# Fitting an antibody to a PqqD family protein

The site on this PqqD family protein from Thermaceae posed a mixed chemical problem. Acidic side chains, which are costly to bury without polar partners, lay among hydrophobic ones on helices and neighboring strands. An antibody Fv had to accommodate both.

Target sequence: MYRAAKGLIETDLGEEMVLLNPLNSQMYSLNRTGRIVWQNLADPRRAEQELTRSYGLAPGQAEADIQRVLEQLLSRNLIEDV

Starting Fv: VH: EVQLQESGPGLVKPSETLSLTCTVSGDLRGLYFWNWIRQPPGRALEWMGYIRTSGITSYSLSLRSRITISRDTSKNQYSLRLSSVTAADTAMYYCALQRFVARAPDYWGQGTTVTVSS VL: DIVLTQSPSSLSASVGDRVTITCRASESLFSNNLNYLHWFQQKPGKAPKLLIYLASRLQSGVPSRFSGSGSGTDFTLTISSLQPEDFATYYCQQSVSGTITFGQGTKLEIK

Folding the sequences together gives this model.
């Protein structure tokens, strides 16, 4: 289970979104896939279902895409693994 | 909470197939790798393999020719088959759910002992 | 397979001691800006319990006296003030690629 780090400013651009950490002024862009994963941090199975439906991805491909996004977010301390 | 329970025969004859099932109960959320890990008496933990929700498997090199892990998509169960067993396969067998991103086994069953003997 | 070598294989310590256990990997465990090295505690007859994941991140519910450090091939588990319940066997485990390996274990006994 994942949770957004505290204090991030989120700007939803529709297809994409931007995360701003005001403590260090760093900005991180999320494309459509990244936005879908971000919106489903509490249960990544919902992100897998949406990616599979919306893009016609095979389940293994959706899993790999979600894993890559979550690894990037975790390594940048943008999410917590709770 | 999420609980794992191993089940299957505790005694298997040499050259036969060891077969175990892991039943997962509770409110499991997220994506996981579904693992089998064993521990011979008095020895270190040995990873055997996993299956992903997608059905993709990965097996340890030493067991790859003898192991099959499968998941029942209609149930919260997955299984281990290990063929051509010898006394060296006597161990405590654990099922475990590995976190999708951190890749750390977080939920563990209590384990089941399997003895390979005539 | 990536070999994990723990040191020491066993040690005796007293309650209140600072304890350090090391894990050395035969190949780097660093990928995607993460170190895929985890630490487990196992008591006799029980399943392993996750203590530290991704080298330094404390698992929820684990006391703060446990800490992890290191990167690449060299990692350390530290218990800052040993408690009676900490006498157990400790394992490191890597998951940097599609296969998993465990260290041989470190048995921590009461002195």
């Amino acid at each position: 289970m994942y949770r957004a780090a505290k204090g991030l400013i989120e700007t939803d651009l529709g297809e994409e979104m931007v995360l701003l950490n005001p403590l260090n002024s760093q900005m991180y862009s999320l494309n459509r896939t990244g936005r879908i994963v971000w919106q489903n941090l509490a249960d990544p199975r919902r992100a897998e279902q949406e990616l599979t439906r919306s893009y016609g991805l095979a389940p293994g491909q959706a899993e790999a895409d979600i894993q890559r996004v979550l690894e990037q977010l975790l390594s940048r301390n943008l999410i917590e693994d709770v | 909470e999420v609980q794992l329970q191993e089940s299957g025969p505790g005694l298997v004859k040499p050259s036969e197939t060891l077969s175990l099932t892991c039943t997962v109960s509770g409110d499991l959320r997220g994506l996981y790798f579904w693992n089998w890990i064993r521990q011979p008496p008095g020895r270190a933990l040995e990873w055997m393999g996993y299956i992903r929700t997608s059905g993709i498997t990965s097996y340890s090199l030493s067991l790859r020719s003898r192991i099959t892990i499968s998941r029942d998509t209609s149930k919260n169960q997955y299984s281990l088959r290990l063929s051509s067993v010898t006394a060296a396969d006597t161990a405590m067998y654990y099922c475990a759910l590995q976190r999708f991103v951190a890749r750390a086994p977080d939920y563990w069953g209590q384990g089941t002992t399997v003895t390979v003997s005539s | 397979d990536i070999v994990l070598t723990q040191s020491p294989s066993s040690l005796s310590a007293s309650v209140g001691d600072r304890v350090t256990i090391t894990c050395r990997a035969s190949e780097s465990l660093f990928s995607n800006n993460l170190n895929y090295l985890h630490w487990f505690q196992q008591k006799p007859g029980k399943a392993p319990k996750l203590l530290i994941y991704l080298a330094s991140r404390l698992q929820s519910g684990v006391p703060s006296r446990f800490s992890g450090s290191g990167s690449g091939t060299d990692f350390t588990l530290t218990i800052s003030s040993l408690q009676p319940e900490d006498f157990a066997t400790y394992y490191c485990q890597q998951s940097v690629s599609g296969t998993i390996t465990f260290g041989q274990g470190t048995k921590l006994e009461i002195k």

All structures and binding effects described here were computed rather than measured. Numbering runs sequentially along each chain, not by an antibody scheme. Antibody residues are labeled heavy or light.

## Candidate 1

Following heavy Leu31Ile and light Leu34Phe, the target was predicted to be bound far worse than by the starting design. Heavy Leu31 had rested on target Pro44 and Arg45, and light Leu34 on target Glu71 and Ser75. Both replacements were hydrophobic, yet no reliable complex emerged, suggesting that shape mattered at one site or both.

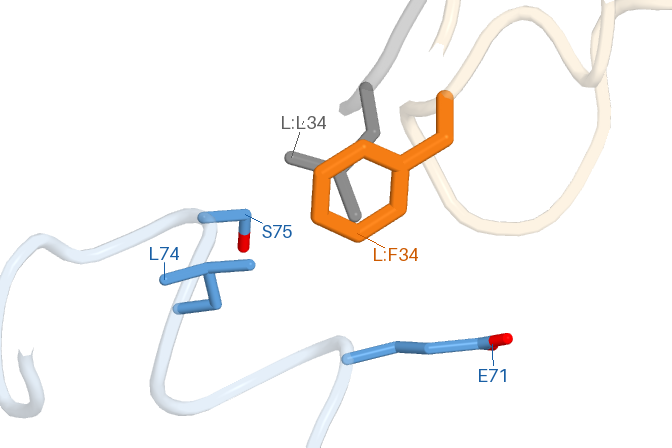
Light Leu34Phe beside target Glu71, Leu74 and Ser75, with the old side chain gray, the new one orange and target residues blue. Here and below, any dashes link polar atoms that lie close in one sampled model; the text follows the consensus of the predictions, so the two can differ.

## Candidate 2

Heavy Phe100Met with heavy Ala102Ser was expected to strengthen the complex. In heavy CDR3, methionine kept the contacts with target Glu63 and Gln67 and reached Ile66, perhaps because a flexible chain followed the helix better than a ring. The serine grazed target Tyr2 and Asp81. Both mutations were carried forward, their contributions unresolved.

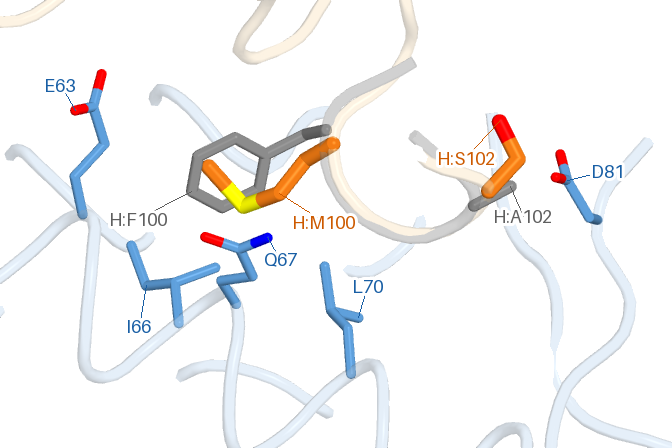
Heavy Phe100Met and Ala102Ser with target Glu63, Ile66, Gln67 and Asp81.

## Candidate 3

The binder carrying heavy Leu28Val and light Leu34Ser fell far below the best design so far in predicted binding. Its placement became uncertain. Heavy Leu28 had only brushed target Arg45, whereas shortening light Leu34 plausibly removed packing against target Glu71 and Ser75.

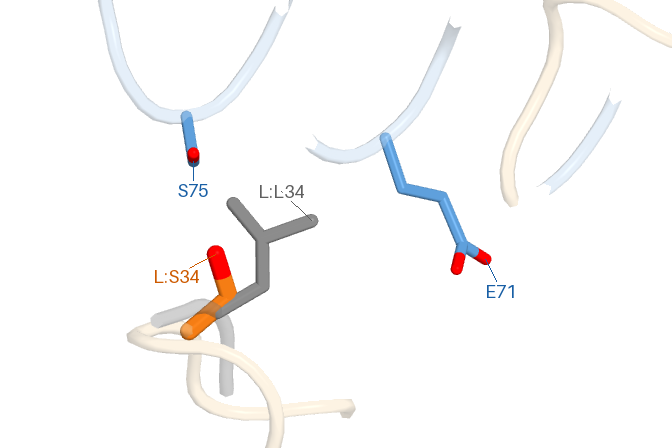
Light Leu34Ser, overlaid on the earlier design's pose, with target Glu71 and Ser75.

## Candidate 4

Judged against the best design so far, heavy Leu28Met, Phe33Tyr and Ile56His with light Tyr36Asp conferred greatly diminished predicted binding. No dependable pose remained. The heavy residues had made only glancing contacts, but light Tyr36 had hydrogen-bonded to target Glu71, which an aspartate might repel.

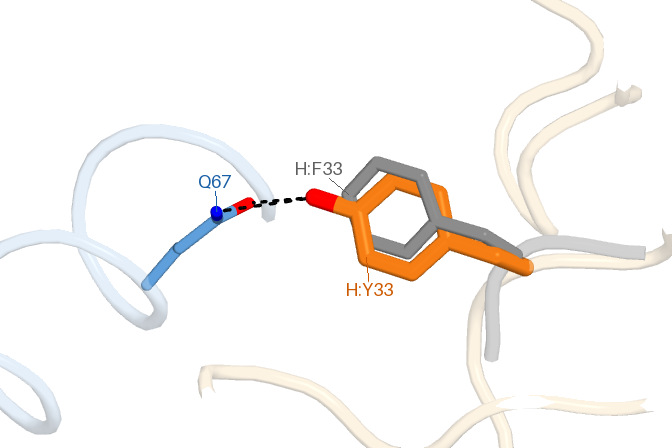
Heavy Phe33Tyr beside target Gln67.

## Candidate 5

The computed effect of heavy Arg29Gly and Val101Ile with light Asn33Ser and Leu34Met was a reduction in binding. Heavy Ile101 and light Met34 preserved their predecessors' packing, while light Ser33 lost a faint contact. Heavy positions 29 and 30 loosened their hold on target Asp43, and heavy 101 lost its backbone hydrogen bond to target Tyr2. These losses may have accounted for the decline.

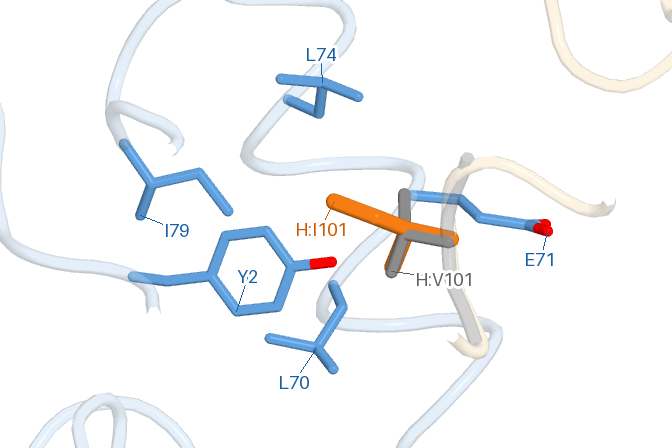
Heavy Val101Ile among target Tyr2, Leu70, Glu71 and Leu74.

## Candidate 6

Heavy Leu28Pro, Phe33Tyr, Arg52Thr and Ser54Ile gave a predicted binder far poorer than the best design so far. The model could not place it confidently. In heavy CDR2, Arg52 had formed a salt bridge with target Glu63, and Ser54 had hydrogen-bonded to it. Removing the charge and the hydroxyl probably left that carboxylate poorly compensated.

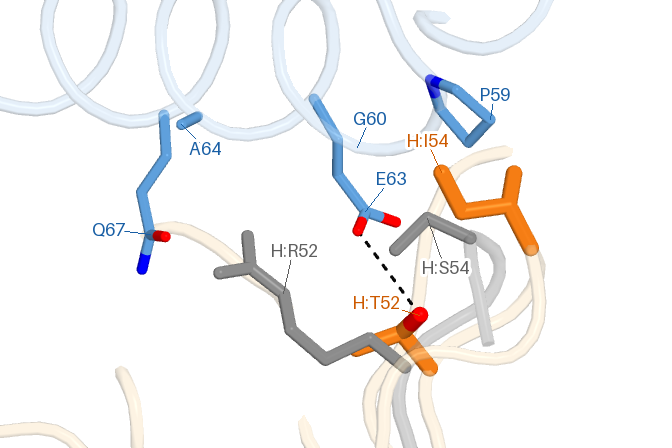
Heavy Ser54Ile and Arg52Thr with target Pro59, Glu63 and Gln67.

## Candidate 7

Following heavy Leu31Lys and light Leu54Val, the target was predicted to be bound far worse, with no settled pose. Light Leu54 had scarcely reached target Leu74. Heavy Leu31, however, had nestled against target Pro44, Arg45 and Ile66, where a positive charge seemed ill suited.

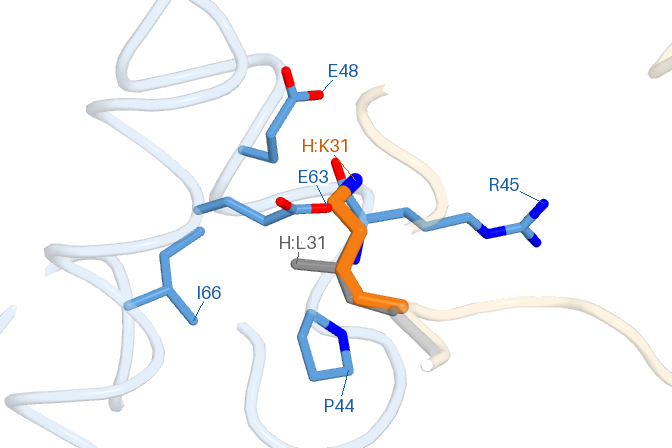
Heavy Leu31Lys, overlaid on the earlier design's pose, with target Pro44, Arg45 and Ile66.

## Candidate 8

Heavy Tyr32Phe with heavy Met100Tyr was expected to weaken the complex. Neither residue at heavy 32 touched the target steadily. Heavy Tyr100 still lay against target Gln67 but lost the backbone hydrogen bond and the packing on Glu63 and Ile66, again suggesting that a ring fitted less well than methionine.

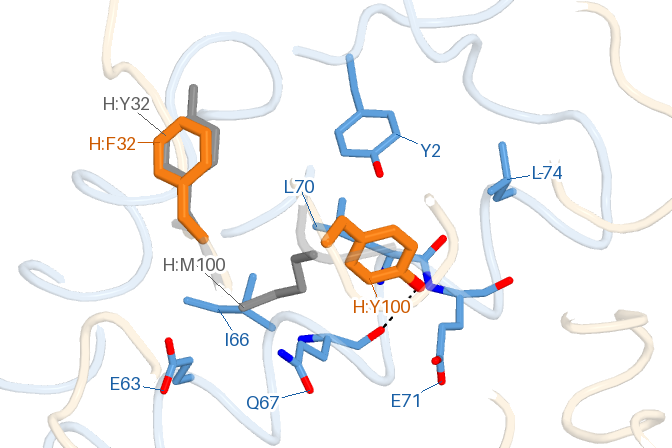
Heavy Met100Tyr and Tyr32Phe with target Glu63, Ile66 and Gln67.

## Candidate 9

The binder carrying heavy Gly30Asp, Leu31Ser, Thr53Tyr and Ser102Tyr greatly underperformed the best design so far in modeled binding. No credible pose was found. An acid replaced the glycine that had bonded to target Asp43, the adjacent leucine was lost, and two bulky rings were added. Any of these could have been responsible.

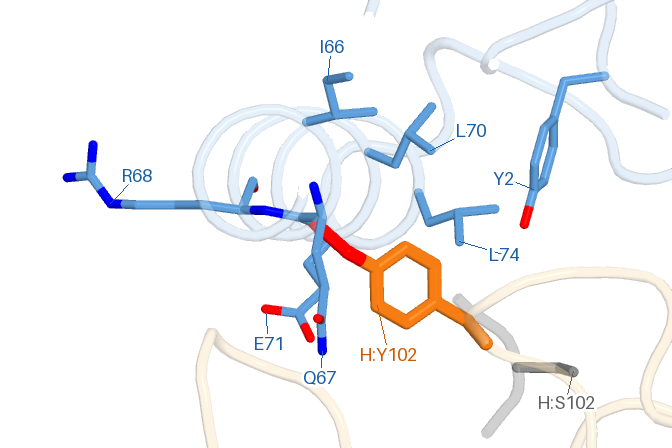
Heavy Ser102Tyr with target Tyr2, Gln67, Leu70 and Glu71.

## Candidate 10

Judged against the best design so far, heavy Leu28Ala and Arg99Pro conferred diminished predicted binding. The alanine brushed target Arg45 as leucine had, but proline abolished the CDR3 salt bridge to target Asp81. Contacts with target Tyr2, Asp43 and Ile66 also lapsed. A new salt bridge from heavy Asp27 to target Arg45 apparently did not compensate.

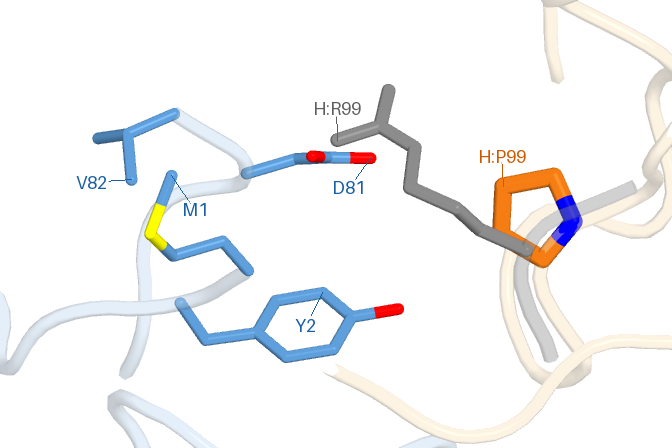
Heavy Arg99Pro with target Tyr2 and Asp81.

## Candidate 11

The computed effect of heavy Leu28Phe, Gly30Ala, Leu31Glu and Phe33Leu was a large reduction in binding. This remodeled CDR1 yielded no trustworthy complex. A glutamate at heavy 31 would have brought charge onto the nonpolar patch at target Pro44 and Ile66, one possible cause among several.

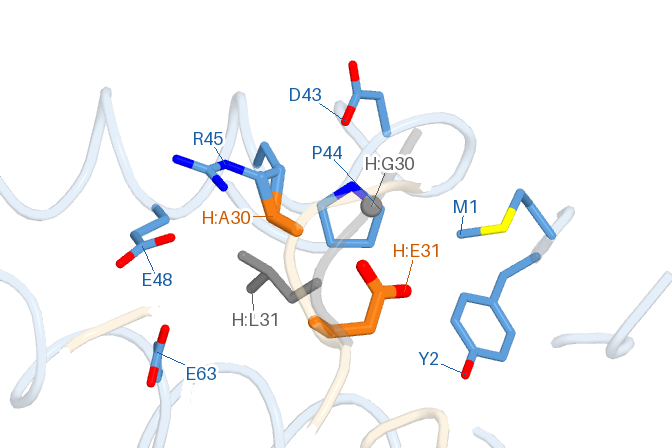
Heavy Leu31Glu and Gly30Ala with target Asp43, Pro44, Arg45 and Glu48.

## Candidate 12

Heavy Gly30Ser and Thr53Val gave a predicted binder on par with the best design so far, and were not kept. The serine traded a backbone hydrogen bond to target Asp43 for faint contacts nearby. The valine kept the backbone bond to target Glu63, which evidently needed no threonine hydroxyl.

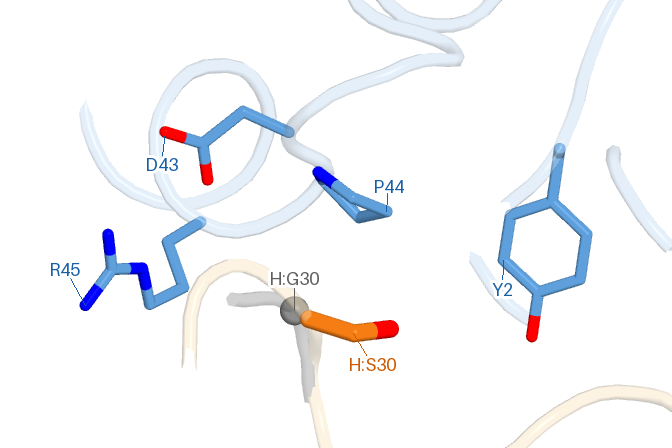
Heavy Gly30Ser with target Tyr2, Asp43, Pro44 and Arg45.

## Candidate 13

Following heavy Gly30Asn and light Leu34Pro, Tyr36Glu and Leu54Ile, the target was predicted to be bound worse. The asparagine lost the bond to target Asp43, and none of the new light residues made steady contact. Light Asn32 also released target Glu71, so stripping that glutamate of partners probably contributed.

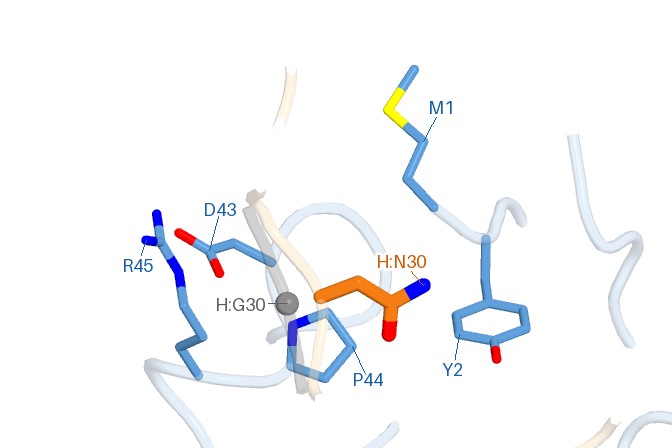
Heavy Gly30Asn with target Met1, Tyr2, Asp43 and Arg45.

## Candidate 14

Heavy Thr53Asn with heavy Val101Gly was expected to strengthen the complex, and both were carried forward. The asparagine kept the backbone bond to target Glu63. Glycine gave up valine's packing on target Tyr2, Leu70, Glu71 and Leu74, but its backbone bonded to Gln67. The backbones of heavy Met100 and Ser102 now bonded to target Tyr2.

Glycine's flexibility may have let CDR3 settle differently. The predicted gain came even though heavy Met100 left target Ile66 and heavy Asp106 approached the like-charged target Asp81.

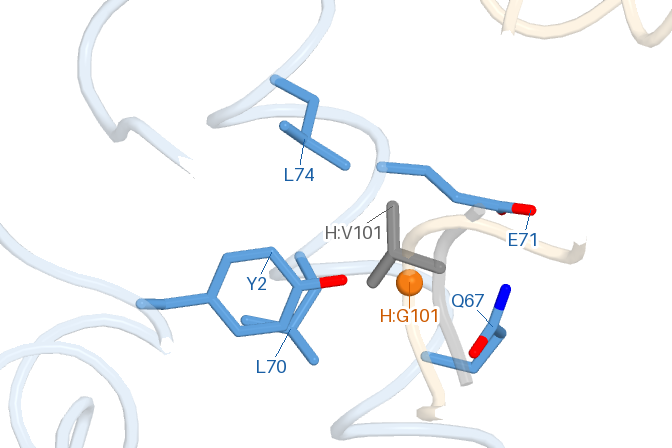
Heavy Val101Gly with target Tyr2, Gln67, Leu70 and Leu74.

## Candidate 15

The binder carrying heavy Gly101Ser and light Tyr36Phe underperformed the best design so far in predicted binding. Serine engaged target Tyr2 and Leu70, but its neighbors lost their backbone bonds to Tyr2. Phenylalanine still packed on target Glu71, without the hydrogen bond. Either loss might have mattered.

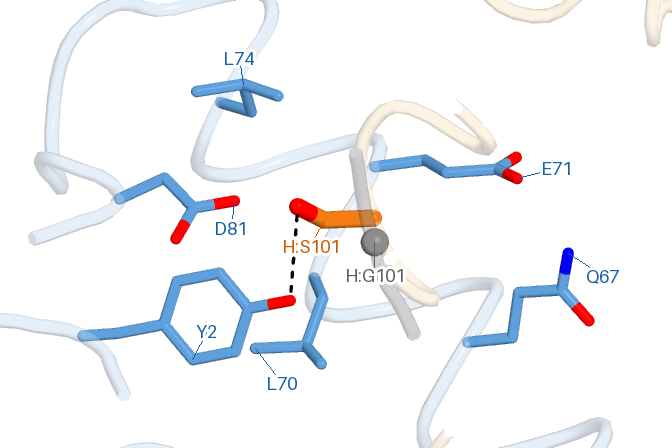
Heavy Gly101Ser with target Tyr2, Gln67 and Leu70.

## Candidate 16

Judged against the best design so far, heavy Arg29Lys with light Tyr36Phe, Arg57Trp and Thr99Leu conferred improved predicted binding. All were kept. Lysine maintained the contact with target Asp43, and light 99 stayed clear of the target. Tryptophan replaced a hydrogen bond to the backbone of target Leu74 with packing on that leucine, a plausible hydrophobic gain. Light Phe36 again packed on target Glu71, and its tolerance here cast suspicion on the serine in candidate 15.

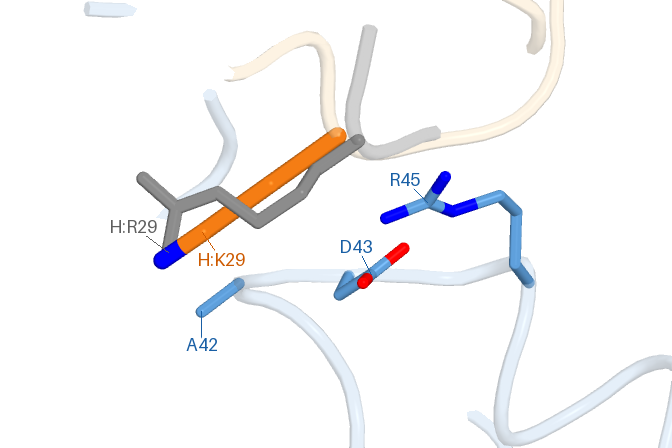
Heavy Arg29Lys with target Ala42, Asp43 and Arg45.

## Candidate 17

The computed effect of heavy Gly101Glu and Ser102Arg was a reduction in binding. The glutamate hydrogen-bonded to target Tyr2 but lay against acidic Glu71, with which the arginine formed a salt bridge. The backbone bonds from heavy 100 through 102 to target Tyr2 and Gln67 disappeared, and the new contacts apparently could not replace them.

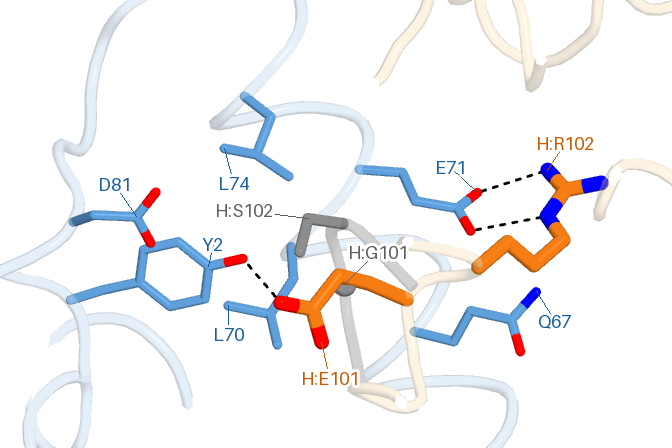
Heavy Gly101Glu and Ser102Arg with target Tyr2, Gln67, Glu71 and Asp81.

## Candidate 18

Heavy Leu28Ser and Ser54Phe gave a predicted binder far poorer than the best design so far, with an unresolved pose. Heavy Leu28 had bonded to target Arg45 through its backbone. Phenylalanine at heavy 54 could not donate serine's side-chain hydrogen bond to target Glu63 and may have crowded Pro59.

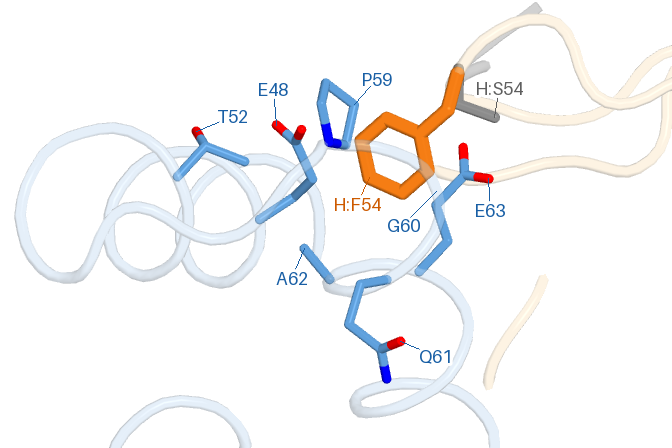
Heavy Ser54Phe, overlaid on the earlier design's pose, with target Pro59, Gly60 and Glu63.

## What the target favored

Candidate 16 was the best overall, with a confidently modeled interface and far better predicted binding than the start. It combined heavy Arg29Lys, Thr53Asn, Phe100Met, Val101Gly and Ala102Ser with light Tyr36Phe, Arg57Trp and Thr99Leu.

Final Fv: VH: EVQLQESGPGLVKPSETLSLTCTVSGDLKGLYFWNWIRQPPGRALEWMGYIRNSGITSYSLSLRSRITISRDTSKNQYSLRLSSVTAADTAMYYCALQRMGSRAPDYWGQGTTVTVSS VL: DIVLTQSPSSLSASVGDRVTITCRASESLFSNNLNFLHWFQQKPGKAPKLLIYLASWLQSGVPSRFSGSGSGTDFTLTISSLQPEDFATYYCQQSVSGLITFGQGTKLEIK

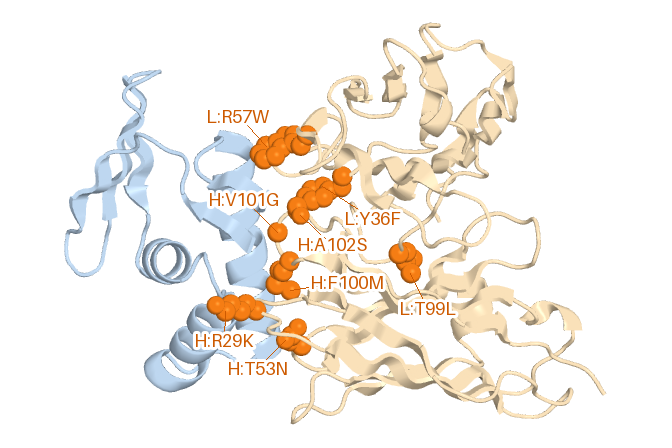
The final complex, with the target pale blue, the binder pale orange and side chains that differ from the start as orange spheres.

Because mutations always came in groups, individual preferences remained inferences. The predictions favored positive or hydrogen-bonding partners for the target's acids: heavy Arg52 and Ser54 for Glu63, heavy Arg99 and Ser102 for Asp81, and heavy Arg103 and light Asn32 for Glu71. They also favored flexible methionine and glycine at heavy 100 and 101, where the CDR3 backbone bonded to target Tyr2 and Gln67.

Hydrophobic side chains suited the flanks, with heavy Leu31 on target Pro44 and Ile66, and light Leu34 and Trp57 on target Leu74. Every candidate that replaced heavy Leu28, Leu31 or Ser54 fared worse in the models. The predictions also argued against rings at heavy 100, restoring a side chain at heavy 101, and placing acids beside target Glu71.